# Shaping an antibody Fv against a flavodoxin domain

A glutamate on a surface helix marks the centre of this site, where the heavy and light chains of an antibody Fv meet. The target is a flavodoxin domain-containing protein from Actinomycetes. All structures and binding effects described here are computed, not measured.

Target sequence: MGRALIICTSVSHGNTRKVAEAMGEVLEAPVVAPEEVDGMEGYGLIGFGSGIFLHRFHQQLREFVSALPRQQGRAFVFATSGLPAPRLGPMVRLLQGKGFEVTDTFSCRGFDTWAPFKPVGGIRKGRPDDSDLAAARSFATGLKRTV

Starting design: VH: QVQLVQSGAEVKKPGSSVKVSCKASGGTLSRSFIGWVRQAPGQGLEWVGSVTFIFLAANYARKFQGRVTITADKSSNIAYMELTSLRFEDTAVYYCARETSPFLIPGYEDGGPYFDVWGQGTTVTVSS VL: QSALTQPPSASGSPGQSVTISCTGTYNDDGEYDYVSWYQQHAGKVPKLMIFEDSKRASGVPDRFSGSKSGNTASLTVSGLQAEDEADYYCSSKLIDKSIFVFGGGTKLTVL

The two are predicted to dock like this:
């Protein structure tokens, strides 16, 4: 596997960036916002993530991906969401349309004030927690093994 | 303040090509989009395509795909639009315009794109 | 492909209010997001009036207002003045395809 990069839109709570940084430590990948990207060359694996609001990834990330030229290489998708089982498919399809091979997706709960998921992790502040970050690191470790 | 200055008027024959330039002054386009919008006599505004200076990548309206090429030169702050196989209906004023993408600004959380700065327009006349 | 539909004309007398609509129609289940509005006087370059549905561009009088409900955006000009006579265009970007669309334009006549 060549070098990895993680591109992350994280808004006022910073929850998606926490997840991205945990993965970046494992992948030895810089974590950057879309506005910080100068080029996409030289990366064998690129991660794309944001919070999901109203069933969509953040507009910043969607516009960034949509503006990319034809790409080659492998991508993964990650999200934080106040609801369980967020819809990652639309971002996967957007990246595939740009030529990426999208092999893996990850999600966990972010700061959640009204999620229907119940008492275990329903409406709780402090997410993502250490368990969520450990899951993110485990996911990233799996990415290193698949080349 | 960024100003967009376009190349001068062109008179072309059918079947030929035209290349219009759009140079920014008073600022940089290095993290911007430039869109091309045309207006035929007595007609409305029509988006032709846009290019991002970040990736030098272009997107085109379906109507123009195959006949238009939009490029950018990051170092000179110039965008170009070339339209080939010219027809009489391509007679129009061609504007370049900067697309403001507020979500490319650090810390910005919400907003949508729009054209905030317009060039003066370049008249392209296609006649035999 | 997606289209933005505007009435071809609108008119009002000085001091009245006029509203111009912009309705998005998609055959491919595309999403219509933020709308911007442009004013163009005859022989002049377009000028941004409203962006992000309802925000006025710098220097635009507060008698110009924008709103959006569902798939229809509206530009309202209150206290109509002779200088408001112009063509008005809405525009939006299909974010996931990175393409812009303009409405067909509305010729506003001040009677």
């Amino acid at each position: 596997m060549g070098r990895a990069l993680i591109i992350c839109t994280s808004v006022s709570h910073g929850n998606t960036r926490k997840v991205a940084e945990a993965m970046g430590e494992v992948l030895e990948a810089p974590v950057v916002a879309p506005e910080e990207v100068d080029g996409m060359e030289g990366y064998g694996l690129i991660g794309f993530g944001s919070g999901i609001f109203l069933h969509r990834f953040h507009q910043q990330l969607r516009e960034f991906v949509s503006a990319l030229p034809r790409q080659q290489g492998r991508a993964f998708v990650f999200a934080t969401s106040g609801l369980p089982a967020p819809r990652l498919g639309p971002m996967v399809r957007l990246l595939q349309g740009k030529g990426f091979e999208v092999t893996d997706t990850f999600s966990c709960r972010g700061f959640d004030t009204w999620a229907p998921f119940k008492p275990v992790g329903g409406i709780r502040k402090g997410r993502p927690d250490d368990s969520d970050l450990a899951a993110a690191r485990s996911f990233a470790t799996g990415l290193k093994r698949t080349v | 303040q960024v100003q967009l200055v376009q190349s001068g008027a062109e008179v072309k024959k059918p079947g030929s090509s035209v290349k219009v330039s759009c140079k920014a002054s008073g600022g940089t386009l290095s993290r911007s989009f430039i869109g091309w919008v045309r207006q035929a006599p007595g007609q409305g505004l029509e988006w032709v395509g846009s290019v991002t200076f970040i990736f030098l990548a272009a997107n085109y309206a379906r109507k123009f795909q195959g006949r238009v090429t939009i490029t950018a030169d990051k170092s000179s702050n110039i965008a170009y639009m070339e339209l080939t196989s010219l027809r009489f209906e391509d007679t129009a004023v061609y504007y370049c315009a900067r697309e403001t993408s507020p979500f490319l600004i650090p810390g910005y959380e919400d907003g949508g794109p729009y054209f905030d700065v317009w060039g003066q327009g370049t008249t392209v006349t296609v006649s035999s | 492909q997606s289209a933005l539909t505007q009435p071809p004309s609108a008119s009002g007398s000085p001091g009245q209010s006029v509203t111009i609509s912009c309705t998005g129609t998609y055959n491919d289940d595309g999403e219509y997001d933020y709308v911007s509005w442009y004013q163009q006087h005859a022989g002049k370059v377009p000028k941004l009036m409203i962006f992000e549905d309802s925000k006025r561009a710098s220097g635009v009088p507060d008698r110009f207002s924008g709103s959006k409900s569902g798939n229809t955006a509206s530009l309202t000009v209150s206290g109509l003045q002779a200088e408001d006579e112009a063509d008005y265009y809405c525009s939006s970007k299909l974010i996931d395809k990175s393409i812009f669309v303009f409405g067909g334009g509305t010729k506003l006549t001040v009677l």

Numbering runs sequentially along each chain. Binder residues are labelled heavy or light, and all others belong to the target. The central glutamate, Glu63, starts out beneath heavy Phe103 and paired with light Lys93. Each round builds on the best design so far and is compared with it.

## The central helix and CDR-H3

If we introduce heavy F33L, F103Y and P113D with light I95P in the first round, the prediction is much looser binding. No reliable pose emerges. The swaps disturb heavy Phe33 against Ala67, heavy Phe103 against Gln60 and Glu63, and light Ile95 along the helix. Heavy Asp113 may also bring negative charge too near Glu63. The starting design stays.

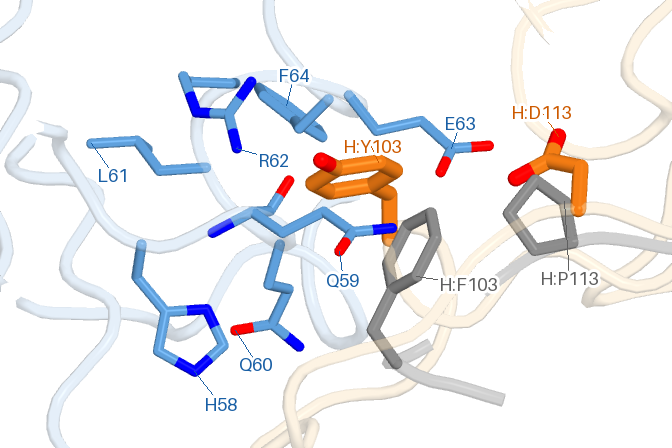
Heavy F103Y and P113D laid onto the earlier pose near Gln59, Gln60 and Glu63, with old side chains gray, new ones orange and target residues blue. Throughout, dashed lines are the polar contacts of just the one model drawn; the text follows the consensus of the predictions, so the two can differ.

With heavy T52N, F103W and Y114P plus light A57P, the modelled complex seems more tightly bound. Heavy Trp103 keeps the backbone hydrogen bond to Gln60 and spreads its larger ring onto Pro34, Phe64 and Ala67. Heavy Asn52 hydrogen-bonds to the backbone of Ala67, which threonine only grazed. Neither proline makes steady contact. Positions 52 and 103 probably explain the gain, and all four swaps carry forward.

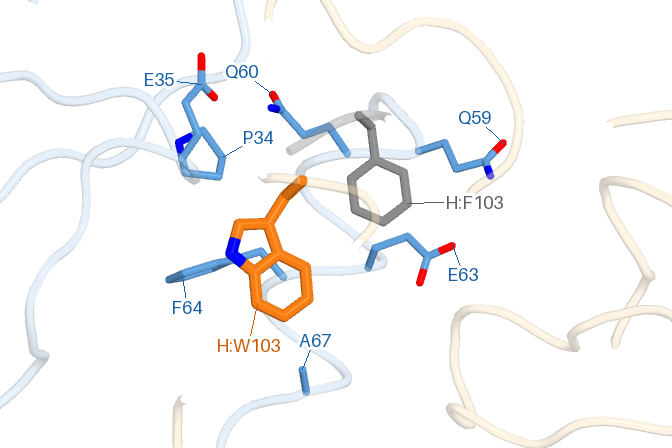
Heavy F103W beside Pro34, Gln60, Glu63, Phe64 and Ala67.

The variant with heavy Y108D and light I95F is predicted to bind the target worse. Heavy Asp108 loses the tyrosine's contacts with His58, Gln59 and Gln60. Light Ile95 lay across Gln59, Arg62 and Glu63 with a backbone hydrogen bond to Ser66, whereas phenylalanine rests only on Arg62. The pose shifts, and light Asp96 loses its salt bridge to Arg62. Both swaps are dropped.

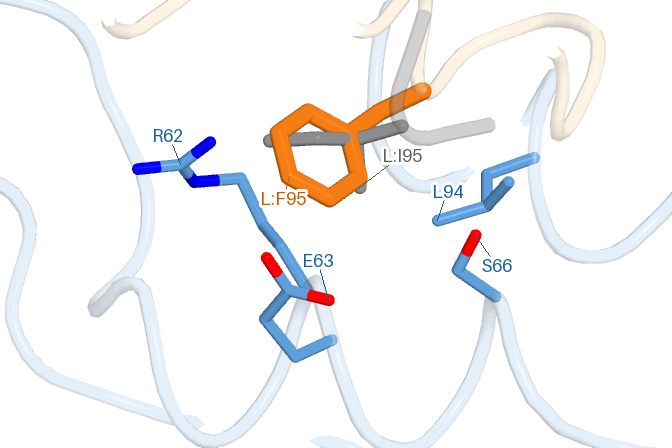
Light I95F near Arg62, Glu63 and Ser66, with the old binder laid onto the new pose.

For this binder, heavy N52Y with L104F is expected to hinder binding severely. Heavy Asn52 bonded to the Ala67 backbone, and heavy Leu104 rested on Glu35. Two bulkier rings may crowd these places, but without a dependable pose that remains a guess. Neither is kept.

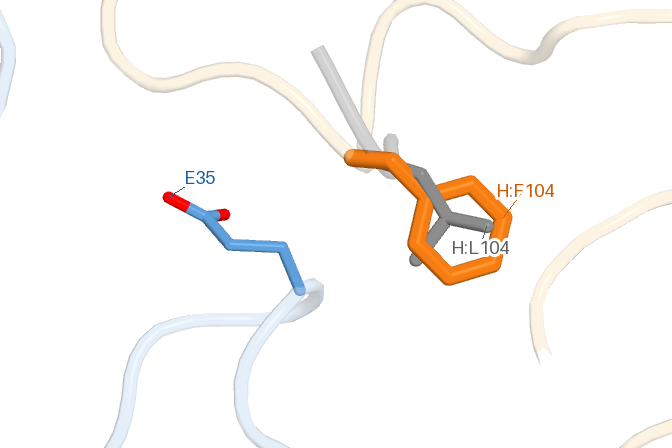
Heavy L104F beside Glu35.

## Around Gln59 and Arg62

If we introduce light Y34D and D96S, the predicted result is looser binding. Light Asp34 gives up the tyrosine's contact with Gln59. Light Ser96 only brushes Leu94, losing both the Arg62 salt bridge and the backbone hydrogen bond to Ser66. A neutral serine cannot replace that charge pairing, which plausibly contributes to the loss. The pair is discarded.

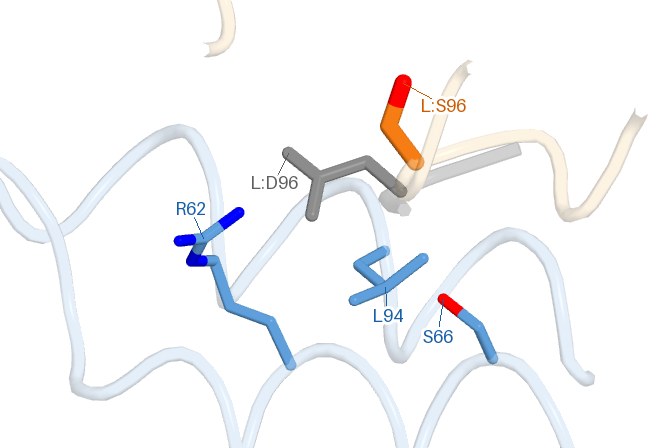
Light D96S near Arg62, Ser66 and Leu94.

With heavy F55L, L104Q and P106G plus light D33M, the modelled complex seems far more loosely bound, and its pose is uncertain. Heavy Phe55 covered the nonpolar Phe64, Leu68 and Pro69, and light Asp33 paired with Arg62. Leucine offers less surface, methionine has no charge, and the other two swaps may loosen CDR-H3 beside Glu35. All four are set aside.

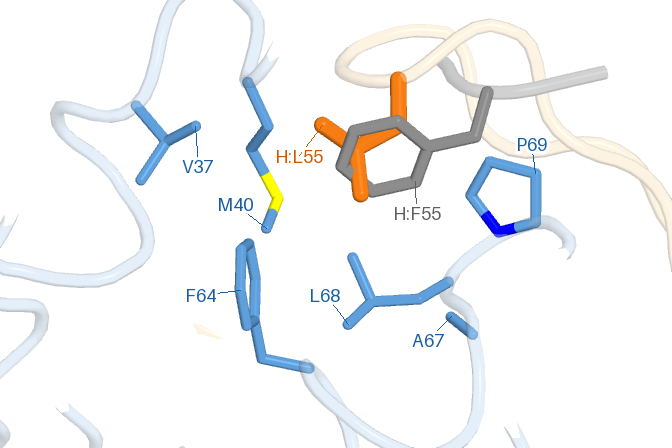
Heavy F55L among Val37, Met40, Phe64, Leu68 and Pro69.

The variant with heavy Y108N and G111Q plus light E31D and Y34S is predicted to bind about as well. Light Asp31 preserves the salt bridge to Arg56, and heavy Gln111 grazes Gln59 as glycine did. Both tyrosines' contacts with Gln59 vanish, while heavy Phe55 gains Val37. Those tyrosines therefore look dispensable, although compensation is possible. The best design so far is unchanged.

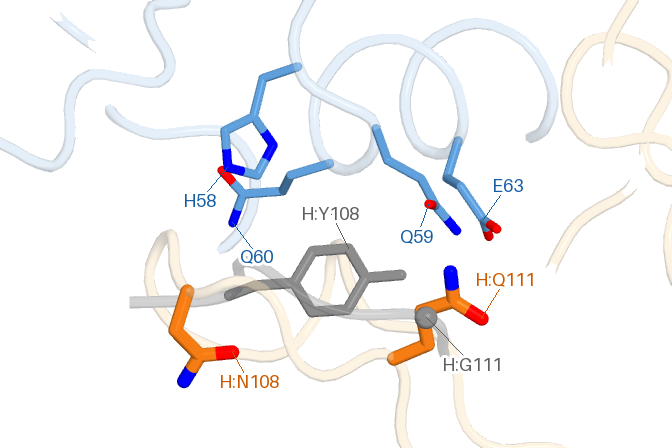
Heavy Y108N and G111Q near His58, Gln59 and Gln60.

For this binder, combining heavy N52R and D110F with light E31D and D96S strongly hinders predicted binding. No trustworthy pose is found. A long arginine replaces heavy Asn52 at the Ala67 backbone, and light position 96 again lacks the charge to pair with Arg62. These are likelier causes than light E31D, tolerated in the previous round, though heavy Asp110, which skimmed Gln59, could matter too. Nothing carries forward.

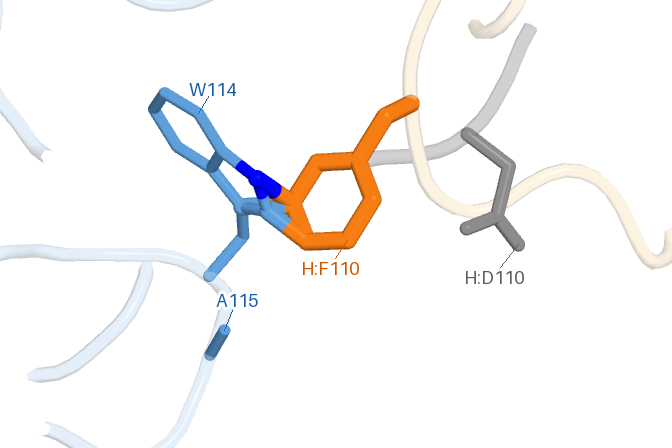
Heavy D110F with the target's Trp114 and Ala115.

If we introduce heavy W103Y and E109R with light D33Y and I95P, we expect looser binding. The pose moves, and heavy Arg109 gains a salt bridge to Glu35. However, heavy Tyr103 misses Pro34, Phe64 and Ala67, and light Tyr33 loses the Arg62 salt bridge. Light Pro95 keeps the bond to Ser66 but none of the isoleucine's packing. The losses apparently outweigh the new charge pair, and the swaps are dropped.

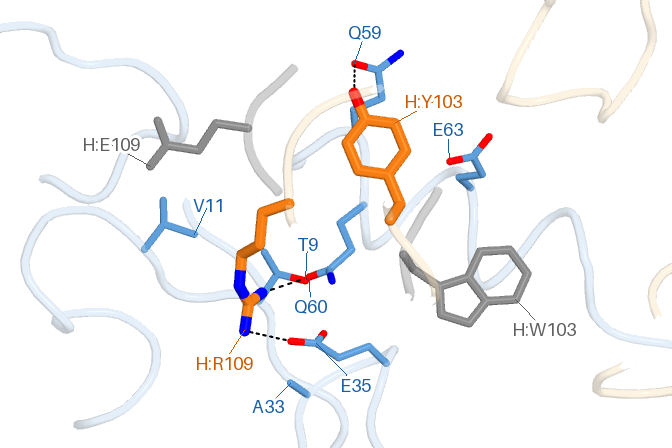
Heavy W103Y and E109R near Val11, Glu35, Gln59, Gln60 and Glu63.

With light K93R and I95V, the modelled complex seems more loosely bound. Light Arg93 maintains the salt bridge to Glu63, but light Val95, one carbon shorter than isoleucine, hardly reaches Arg62 and loses the other helix contacts. Light Asp33 also ends up near the like-charged Glu63. Valine is the likelier cause, and neither swap stays.

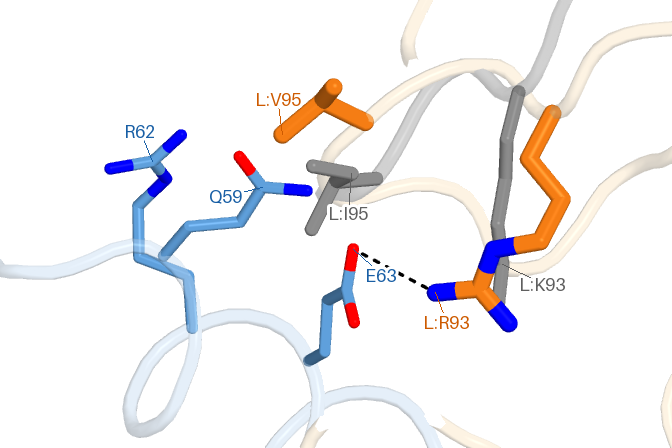
Light I95V and K93R beside Gln59, Arg62 and Glu63.

The light Y34K and K97Q variant is predicted to bind the target better. Neither new side chain makes steady contact, so the old touches on Gln59 and Ser66 disappear. Elsewhere, light Ser98 gains a hydrogen bond to Ser66 and heavy Phe55 reaches Val37, although light Asp33 nears Glu63. The benefit may be indirect, as the swapped residues' contacts do not explain it. Both carry forward.

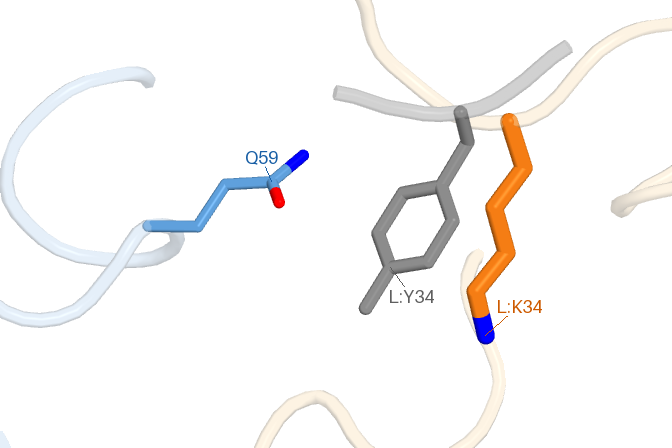
Light Y34K near Gln59.

## The nonpolar patch and the charged edges

For this binder, heavy F33A with P102S is predicted to help binding. Heavy Ala33 gives up the ring's contact with Ala67. Heavy Ser102 makes a backbone hydrogen bond to Gln60, while heavy Trp103 lets go of Gln60 and Pro34. Heavy Arg31, Ile54 and Phe55 gain packing on Glu35, Asp38 and Gly39, respectively. Removing a ring and a rigid proline may let these loops settle against the target. Both swaps join the best design so far.

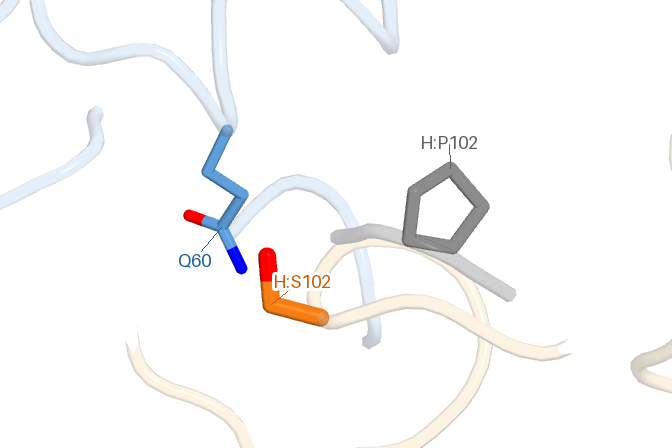
Heavy P102S near Gln60, with the old binder laid onto the new pose.

If we introduce heavy R31Y, A57R and S101D with light D96S, the prediction is much looser binding, without a credible pose. Heavy Arg31 paired with Asp38 and bonded to the backbone of Glu35 and Val37, a role tyrosine is ill suited to fill. The other swaps add bulk beside Pro69, place an acid near Glu63 and remove a partner of Arg62. None is retained.

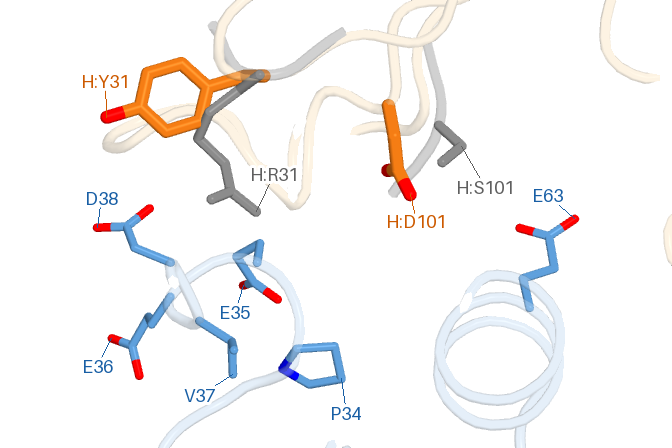
Heavy R31Y and S101D laid onto the earlier pose near Glu35, Val37, Asp38 and Glu63.

With heavy F55Y and light E31Y, the modelled complex seems more loosely bound. Heavy Tyr55 keeps Phe64, Leu68 and Pro69 and adds Ala67, but loses Val37, Gly39 and Met40, perhaps because its hydroxyl suits this nonpolar patch poorly. Light Tyr31 trades salt bridges with Arg56 and Arg62 for a backbone hydrogen bond to Arg56. The pose shifts, and heavy Arg31 loses its backbone partners. Both swaps are dropped.

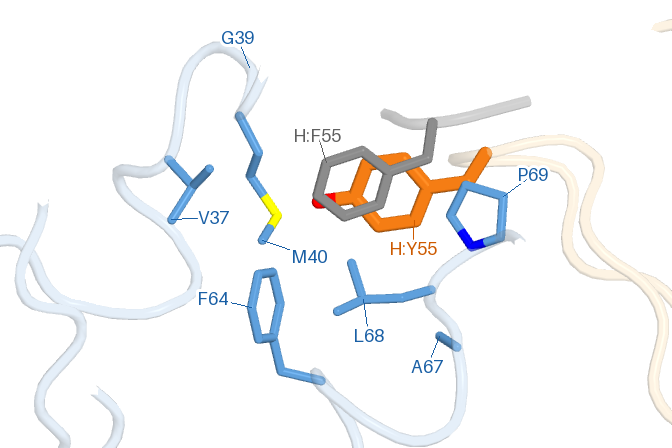
Heavy F55Y near Val37, Met40, Phe64, Leu68 and Pro69.

The heavy I54R and L104I variant is predicted to bind the target far worse. Heavy Ile104 skims Glu35 as leucine did. Heavy Arg54 abandons the isoleucine's packing on Asp38 and bonds to the backbone of Pro34 and Val37, while heavy Arg31 loses its bonds to Glu35 and Val37. The two arginines may compete for one stretch of backbone. The best design so far stands.

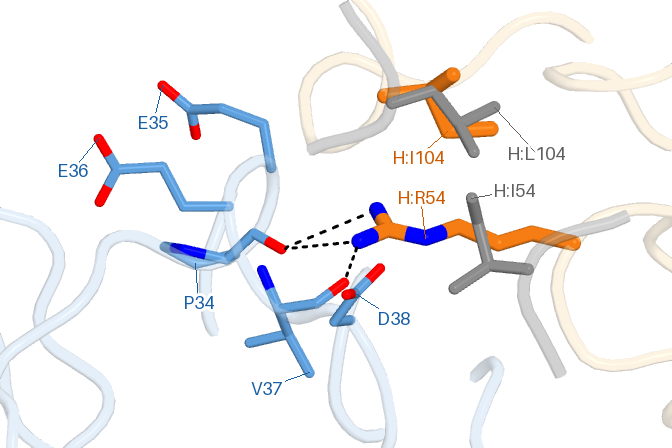
Heavy I54R and L104I beside Pro34, Glu35, Val37 and Asp38.

For this binder, heavy S102P with W103F is predicted to be binding-neutral. Both positions return to their starting residues. Heavy Pro102 loses the Gln60 bond, but heavy Leu104 makes one instead. Heavy Phe103 still covers Glu63 and Phe64, exchanging Ala67 for Pro34. The loop seems able to redistribute its contacts, so neither serine nor tryptophan looks essential here. The reversions are not adopted.

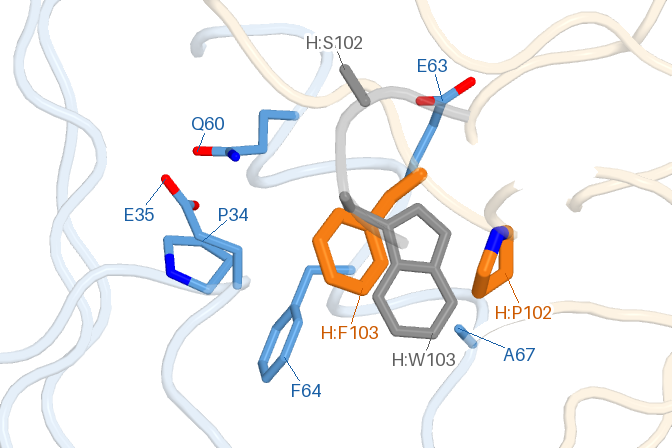
Heavy W103F and S102P near Pro34, Glu35, Glu63 and Phe64, with the old binder laid onto the new pose.

If we introduce light E31Q and K93Q, we expect much looser binding. Light Gln31 loses the salt bridges to Arg56 and Arg62, light Gln93 loses the one to Glu63, and both only graze the target. Glutamine remains long and polar, so the missing charges are the probable cause, though their shares cannot be separated. Neither swap is kept.

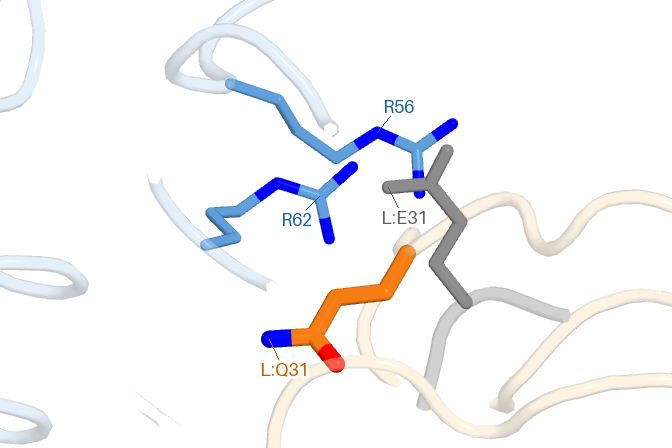
Light E31Q near Arg56 and Arg62.

## The whole interface

The best design overall comes from round 12 and is predicted to bind far better than the start. It carries heavy F33A, T52N, P102S, F103W and Y114P, with light Y34K, A57P and K97Q.

Final design: VH: QVQLVQSGAEVKKPGSSVKVSCKASGGTLSRSAIGWVRQAPGQGLEWVGSVNFIFLAANYARKFQGRVTITADKSSNIAYMELTSLRFEDTAVYYCARETSSWLIPGYEDGGPPFDVWGQGTTVTVSS VL: QSALTQPPSASGSPGQSVTISCTGTYNDDGEYDKVSWYQQHAGKVPKLMIFEDSKRPSGVPDRFSGSKSGNTASLTVSGLQAEDEADYYCSSKLIDQSIFVFGGGTKLTVL

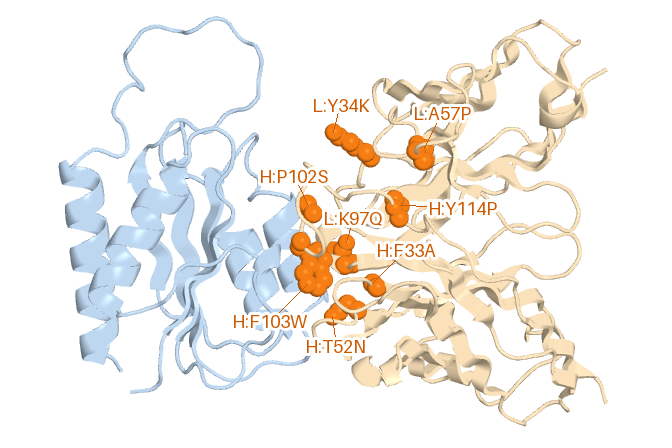
The final complex, with the target pale blue, the binder pale orange and side chains that differ from the start as orange spheres.

Because swaps always came in groups, each position's role is an inference. The predictions favor phenylalanine at heavy 55 on the patch around Val37, Met40, Phe64, Leu68 and Pro69, and tryptophan or phenylalanine at heavy 103 over Glu63 and Phe64. They also favor isoleucine at light 95 along the helix and a compact hydrogen-bonding residue, such as asparagine, at heavy 52 beside Ala67.

Around this core, the predictions favor matched charges: arginine at heavy 31 for Asp38 and the nearby backbone, lysine at light 93 for Glu63, and acids at light 31 and 96 for Arg56 and Arg62. They argue against neutralizing those charges, adding bulk at heavy 52, placing a second arginine at heavy 54, or reshaping light Ile95. Heavy Leu104 is also safer left alone, since every variant that changed it has much weaker predicted binding.